Client: The target is a URI-containing endonuclease from Bacteroidota, possibly just one domain of it: MFTVYAIKSELDGRIYVGFTDCLERRLKEHNSGKTKSTKGFIPWKLIFTERCESREIARSREKYFKSGCGKEYLKQTNKAL

The starting nanobody is: QVQLVESGGGLVQAGDSLRVSCAGSGFTFPTYRVGWFRQAPGKEREFVASIDDKGDTYYADSVRGRFTISRDNAESMMYLQMNSLKPEDTAVYYCAARPLRRGGGPRRGGPLYWGQGTQVTVSS

Computed backbone of the complex, before any changes:
Amino acid sequence: MFTVYAIKSELDGRIYVGFTDCLERRLKEHNSGKTKSTKGFIPWKLIFTERCESREIARSREKYFKSGCGKEYLKQTNKAL
Amino acid sequence: QVQLVESGGGLVQAGDSLRVSCAGSGFTFPTYRVGWFRQAPGKEREFVASIDDKGDTYYADSVRGRFTISRDNAESMMYLQMNSLKPEDTAVYYCAARPLRRGGGPRRGGPLYWGQGTQVTVSS
């Protein structure tokens, strides 16, 4: 079982999208500087999750959320709450 | 670990009422702003309603006057009473929660957590 997630940098507001089978560990890795692509923009906060039945579905959803349209949707959803 | 678990979804007919619930655990429930979103098949997840730590409520225009959000901080529960249901209300309903920052008000702070969703289906 996989979770597609989005995190937003509190430093400059950029969004990173990924998927994982263990969200808590992965979030800690991002905020501990263990991930090259995100270490320069710590701290990160969770803004979105979506549970996926398979890795293939999670990869497809990740592709969408990484797109310009997907990132804009994530920004608007984060503002609504 | 923050957990949000929705319940109470089901199949109803247009005009019926239904109440969905969200149980929160693993956090200090009263210090969070909580709310409901919904996602119909093939559509993006959209805002429905929210309630802050002071009990102030906010609604999407499409549900105003028909839906009522409430919270029970002693039981760590949030509710959405849905009246006069329409087929257009058919969706997966998601509970969401975010910690509030100091000072209150409509500011976004902290991470945004999501539940797994509960299906609501309104037939005509």
């Amino acid at each position: 079982m996989f979770t597609v997630y989005a995190i937003k940098s509190e430093l400059d507001g950029r969004i990173y999208v990924g998927f994982t089978d263990c969200l808590e560990r992965r979030l800690k890795e991002h905020n501990s500087g263990k991930t090259k692509s995100t270490k320069g923009f710590i701290p990160w906060k969770l803004i979105f999750t979506e549970r996926c039945e398979s890795r293939e579905i999670a990869r497809s959803r990740e592709k969408y959320f990484k797109s310009g349209c997907g990132k804009e949707y994530l920004k608007q959803t984060n503002k609504a709450l | 670990q923050v957990q949000l678990v929705e319940s109470g979804g089901g199949l109803v007919q247009a005009g019926d009422s239904l109440r969905v619930s969200c149980a929160g655990s693993g956090f200090t429930f009263p210090t969070y702003r909580v709310g409901w979103f919904r996602q119909a098949p093939g559509k993006e997840r959209e805002f429905v309603a929210s309630i802050d730590d002071k009990g102030d409520t906010y609604y999407a225009d499409s549900v105003r006057g028909r839906f009522t959000i409430s919270r029970d901080n002693a039981e760590s529960m949030m509710y959405l009473q849905m009246n006069s249901l329409k087929p257009e209300d058919t969706a997966v309903y998601y509970c969401a929660a975010r910690p509030l920052r100091r000072g209150g008000g409509p500011r976004r702070g902290g991470p945004l957590y999501w539940g797994q969703g509960t299906q609501v289906t309104v037939s005509s």

Consultant: All structures and binding outcomes here are computed predictions, not measurements.

Client: Numbering each chain sequentially, the first candidate makes the binder swaps G35->W in CDR1 and A97->S, R98->N and G110->D in CDR3. How does it fare?

Consultant: It scores below the starting design. The model cannot place either one reliably on the target, so contacts don't explain the drop. The start remains the running best.

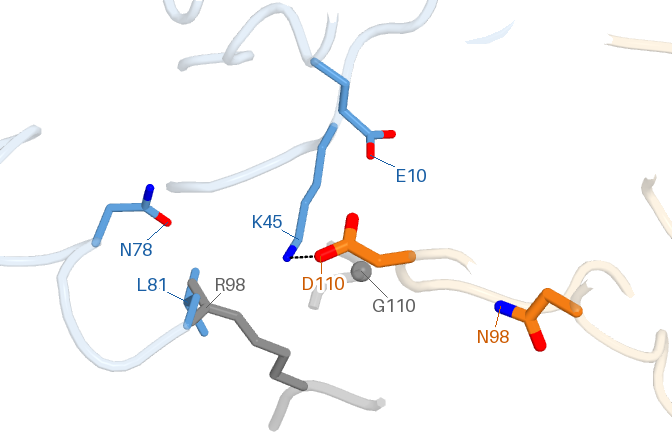
G110->D and R98->N with target E10, K45, N78 and L81; old side chains are gray, new ones orange and target residues blue. In every panel, a dashed line is a polar contact in that particular model; only those that persist from model to model count as bonds in the text.

Client: What about R101->Y alone, in CDR3?

Consultant: Predicted binding is reduced. A positive charge gives way to an aromatic ring, but with the pose uncertain before and after, no particular interaction can be blamed.

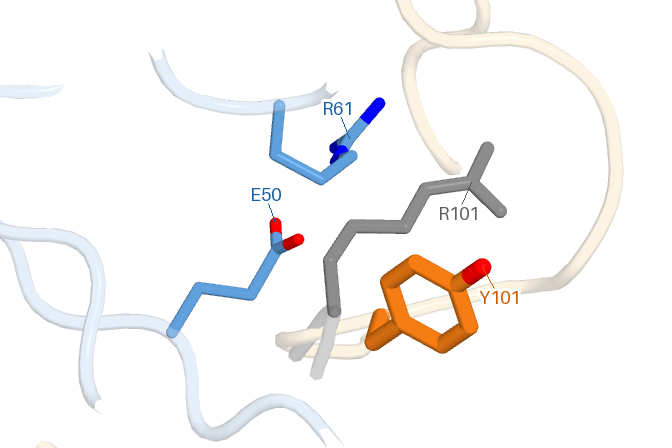
R101->Y with target E50 and R61, the old binder overlaid on the new pose.

Client: Next is T31->V in CDR1, with P99->V, G109->R and L112->V in CDR3.

Consultant: Predicted affinity increases, and this becomes the running best. A defined pose appears, in which binder V112 forms a backbone-to-backbone hydrogen bond with target L46, on a strand, and rests against target I47 and L81. Valine favors an extended backbone, which may suit that pairing. Binder R109 only grazes target E10 and K45, while V31 and V99 make no lasting contact. All four swaps carry forward, and none can be credited alone.

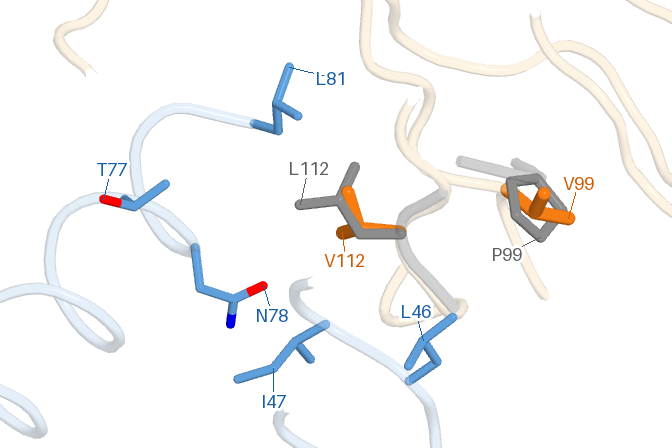
L112->V and P99->V with target L46, I47, T77, N78 and L81.

Client: On that design, what comes of S50->W in CDR2, plus R101->H, R109->Y and P111->W?

Consultant: It scores far below the running best and has no reliable pose. In the running best, binder R101 forms a salt bridge with target E10, which a shorter, mostly neutral histidine is unlikely to maintain. Binder S50 only brushes target A80, and P111 brushes target K45 and L46, so tryptophans might also crowd those spots.

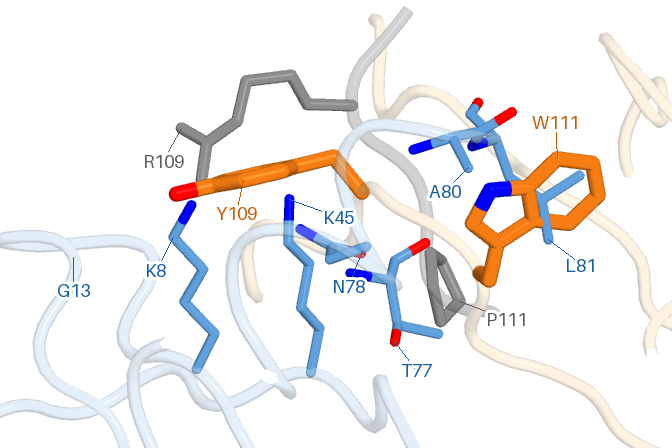
R109->Y and P111->W, overlaid on the earlier pose, with target K8, G13, K45, T77, N78, A80 and L81.

Client: And V34->F in CDR1, together with S50->D, R98->L and P111->G?

Consultant: The model finds this much less likely to bind and cannot settle on a placement. Binder R98, though near the like charge of target K45, hydrogen-bonds to target N78 and to the backbone of N78 and L81, and it lies against L81. Leucine's side chain cannot make those bonds. That is a plausible cause, though the other swaps alter light contacts, including binder V34's with target L81.

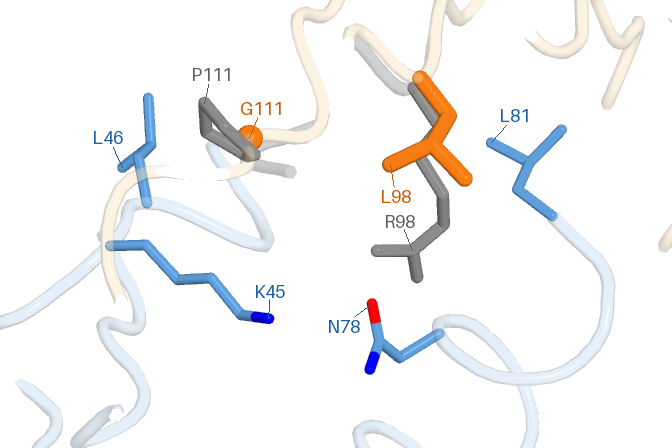
R98->L and P111->G, superposed on the earlier pose, with target K45, L46, N78 and L81.

Client: Suppose we make R98->E, R109->L, V112->T and Y113->H, all in CDR3.

Consultant: Predicted binding is sharply reduced, and the pose is lost. Glutamate might seem a good partner for target K45, but it cannot donate hydrogen bonds to backbone carbonyls as arginine can. Threonine keeps valine's shape while adding a hydroxyl beside nonpolar target I47 and L81. Histidine offers less hydrophobic surface than binder Y113, which leans on target L46. Any of these could contribute.

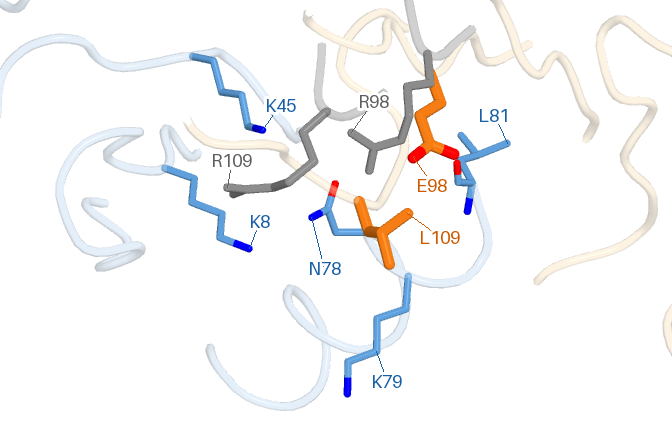
R109->L and R98->E, set on the earlier pose, with target K8, K45, N78, K79 and L81.

Client: How about R33->Q in CDR1, with R98->I, R109->Y and Y113->D?

Consultant: Predicted affinity decreases steeply, with no dependable docking. Binder R33 lies against target L81, the last residue of that chain, and glutamine shortens the side chain and removes its charge. Isoleucine gives up the hydrogen bonds of binder R98, and aspartate puts a charge where a ring covered target L46. The damage may well be shared.

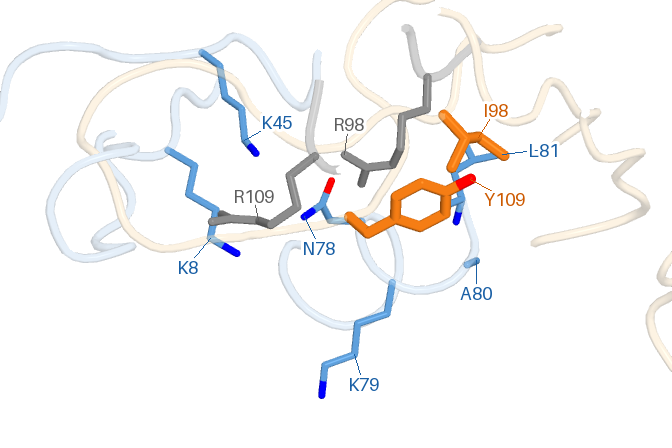
R109->Y and R98->I, overlaid on the earlier pose, with target K8, K45, N78, K79, A80 and L81.

Client: What happens with R98->L, R109->K, G110->S and V112->I?

Consultant: This candidate scores far below the running best. Its placement is uncertain, so new contacts can't be read. Three swaps look mild, including the serine at binder G110, which only skims target K45. Leucine again removes the arginine's bonds to target N78 and L81, but the mild swaps cannot be assumed harmless.

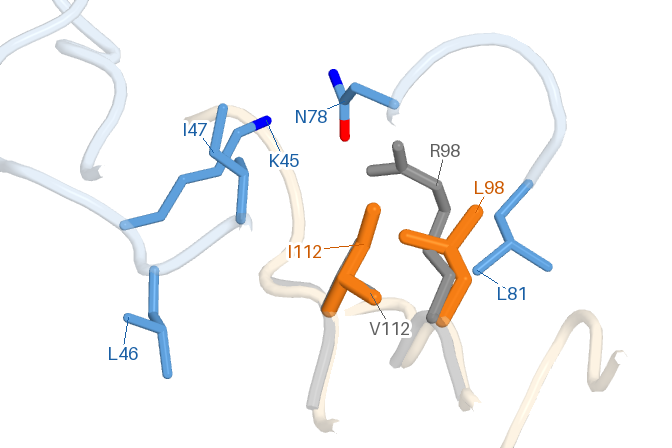
R98->L and V112->I, superposed on the earlier pose, with target K45, L46, I47, N78 and L81.

Client: Now S50->G, with G104->M, P111->L and Y113->N in CDR3?

Consultant: By the model it is far less likely to bind, and no clear pose survives. Binder R98 and V112 are intact, so keeping them is not enough. Asparagine removes the ring resting on target L46, and replacing proline may loosen the neighboring backbone. Binder G104 has no stable target contact, so any effect there may come through loop shape.

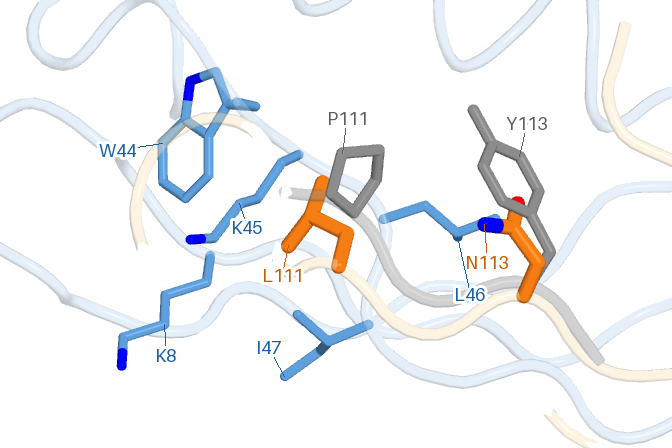
P111->L and Y113->N, set on the earlier pose, with target K8, W44, K45, L46 and I47.

Client: What does the consecutive set G110->L, P111->K, V112->Y and Y113->W do?

Consultant: Predicted binding is greatly reduced, leaving no trustworthy pose. This stretch of the binder runs along target K45, L46 and I47, and every swap enlarges a side chain. Extra bulk could push the backbones apart and break the hydrogen bond between binder 112 and target L46.

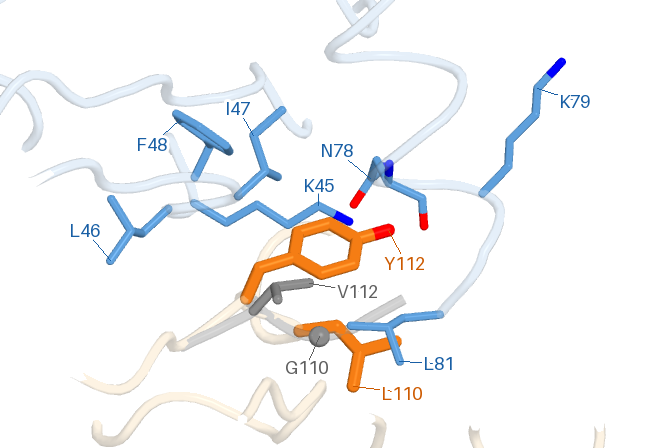
V112->Y and G110->L, overlaid on the earlier pose, with target K45, L46, I47, F48, N78, K79 and L81.

Client: And V34->Y, combined with A96->Y, G104->N and V112->M?

Consultant: Predicted affinity decreases markedly, and the model no longer finds a firm placement. Binder V34, A96 and V112 all border target L81, the first two only lightly. Two tyrosines and a methionine may overfill the space around that leucine, or disturb the nanobody's own fold.

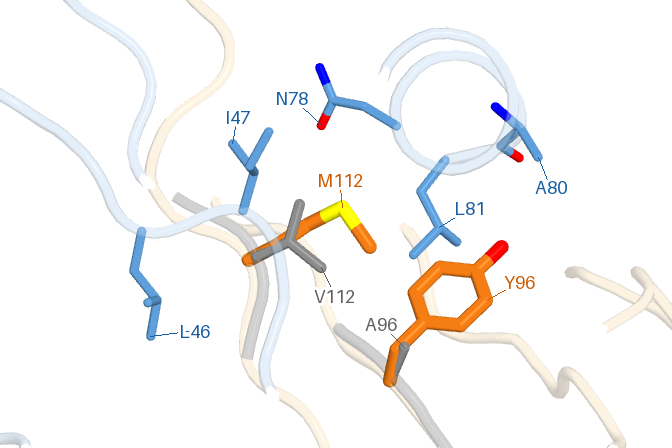
V112->M and A96->Y, superposed on the earlier pose, with target L46, I47, N78, A80 and L81.

Client: What about V112->I by itself?

Consultant: It scores far below the running best. One added methylene is enough to cost the model its pose. Isoleucine is hydrophobic and beta-branched like valine, so size is the likely issue: the fit against target I47 and L81 may leave no spare room while the backbone bonds to target L46.

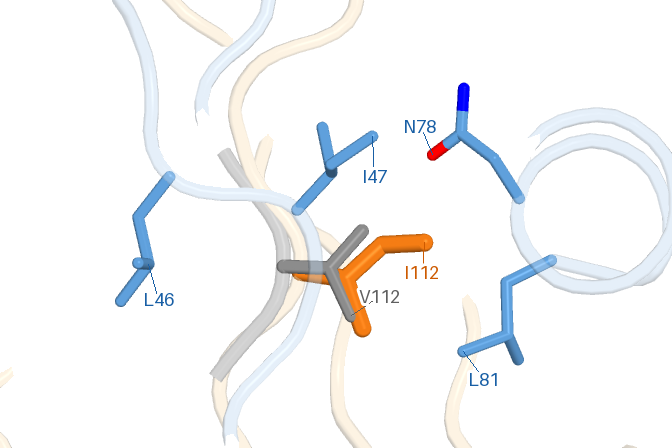
V112->I, set on the earlier pose, with target L46, I47, N78 and L81.

Client: And A96->L alone, at the base of CDR3?

Consultant: The model rates it much less likely to bind, with no settled pose. Binder A96 makes only glancing contact with target L81, but that need not mean there is a cavity to fill. Leucine may intrude on the space L81 occupies or shift the base of the loop.

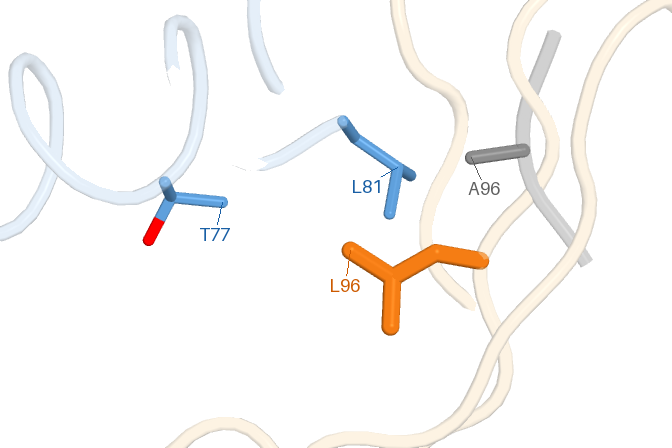
A96->L with target T77 and L81.

Client: How does G35->Y fare alongside R98->K, G104->Y and G110->N?

Consultant: Predicted binding is heavily reduced, and the placement becomes unreliable. Lysine keeps the charge of binder R98 but lacks the broad guanidinium group that can bridge target N78 and L81. Binder G35 also sits at the edge of target L81, where tyrosine might collide. With three glycines replaced as well, the lysine's share is unknown.

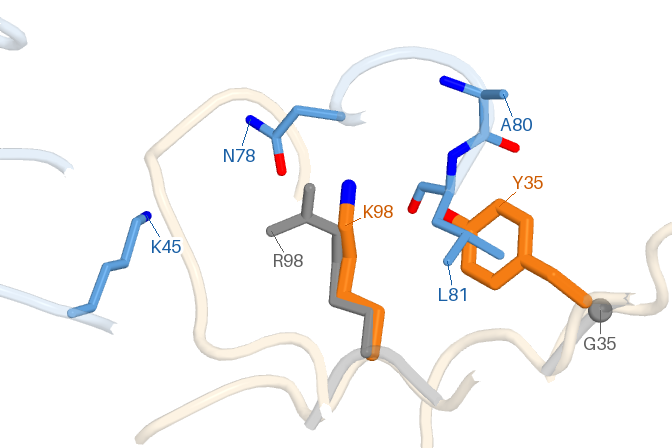
R98->K and G35->Y, overlaid on the earlier pose, with target K45, N78, A80 and L81.

Client: What about R33->K alone?

Consultant: Predicted affinity increases substantially, making this the running best. Binder K33 lies against target L81 just as the arginine does, so the contacts don't explain the gain. Perhaps lysine's slimmer tip fits more easily while keeping a positive charge near the end of the target chain.

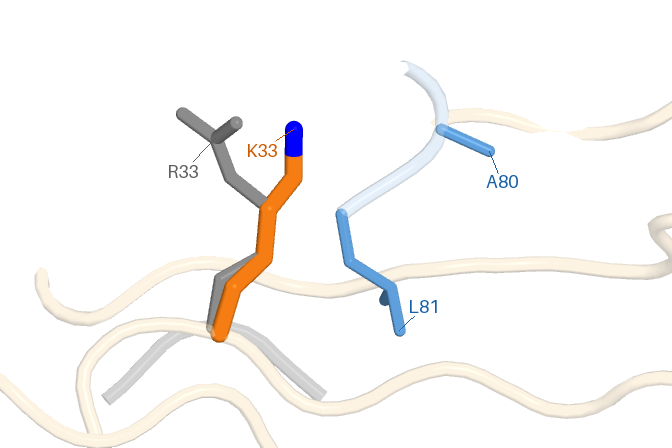
R33->K with target A80 and L81.

Client: With K33 in place, how does V112->I do?

Consultant: It scores far below the running best and loses the pose. Here binder V112 still bonds to the backbone of target L46 and touches I47, though it no longer rests on L81. The same result in both backgrounds suggests the tight fit is along the strand itself.

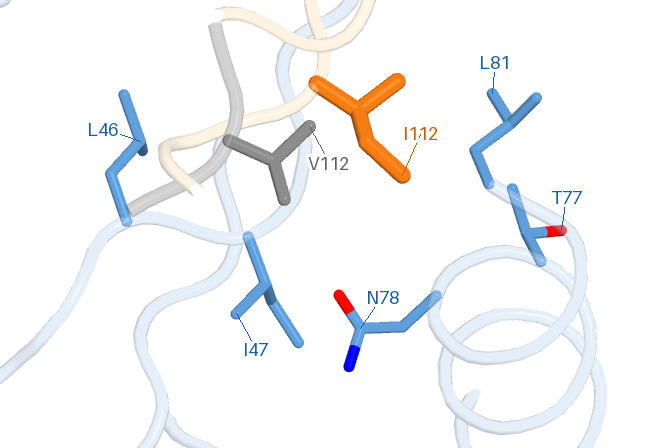
V112->I with target L46, I47, T77, N78 and L81.

Client: Which design is best overall?

Consultant: The one carrying T31->V, R33->K, P99->V, G109->R and L112->V. It scores far above the start, with a moderately confident predicted interface: QVQLVESGGGLVQAGDSLRVSCAGSGFTFPVYKVGWFRQAPGKEREFVASIDDKGDTYYADSVRGRFTISRDNAESMMYLQMNSLKPEDTAVYYCAARVLRRGGGPRRRGPVYWGQGTQVTVSS

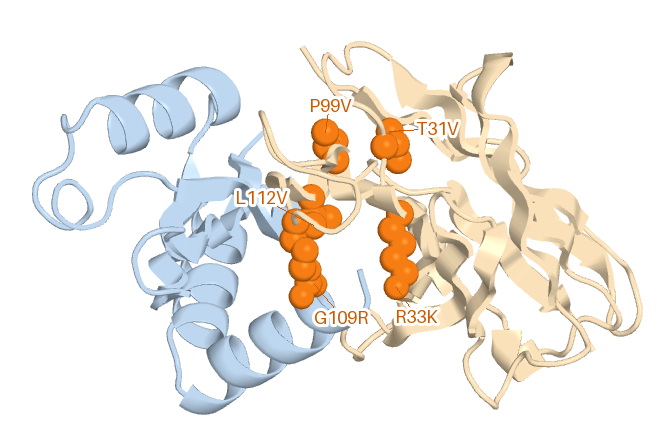
The whole final complex, with the target pale blue, the binder pale orange and side chains that differ from the start as orange spheres.

Client: So what does this target want from a binder?

Consultant: The predictions favor a CDR3 that runs along the target's K45 to I47 strand. Binder V112 pairs with the backbone of L46 and nestles against I47, P111 and Y113 cover L46, and the backbone of R109 bonds to K45. Valine is preferred at 112, even over isoleucine.

At the target's C-terminal end, they favor lysine over arginine at binder 33, against L81, and a small residue at 96. Binder R98 supplies hydrogen bonds to target N78 and L81, and R101 a salt bridge to target E10. Both seem worth keeping, though neither is swapped alone in this pose.

The binder's framework contributes too, untested by any swap. F37 and F47 meet the target's tail around A80, R45 and W114 rest on target F48 and bond to that strand's backbone, and E44 forms a salt bridge with target R61.

Avoid extra bulk at binder 96 and 112. On weaker evidence from combined swaps, also avoid large rings at 34 and 35, polar replacements for Y113, and losing the hydrogen-bond donors at 98.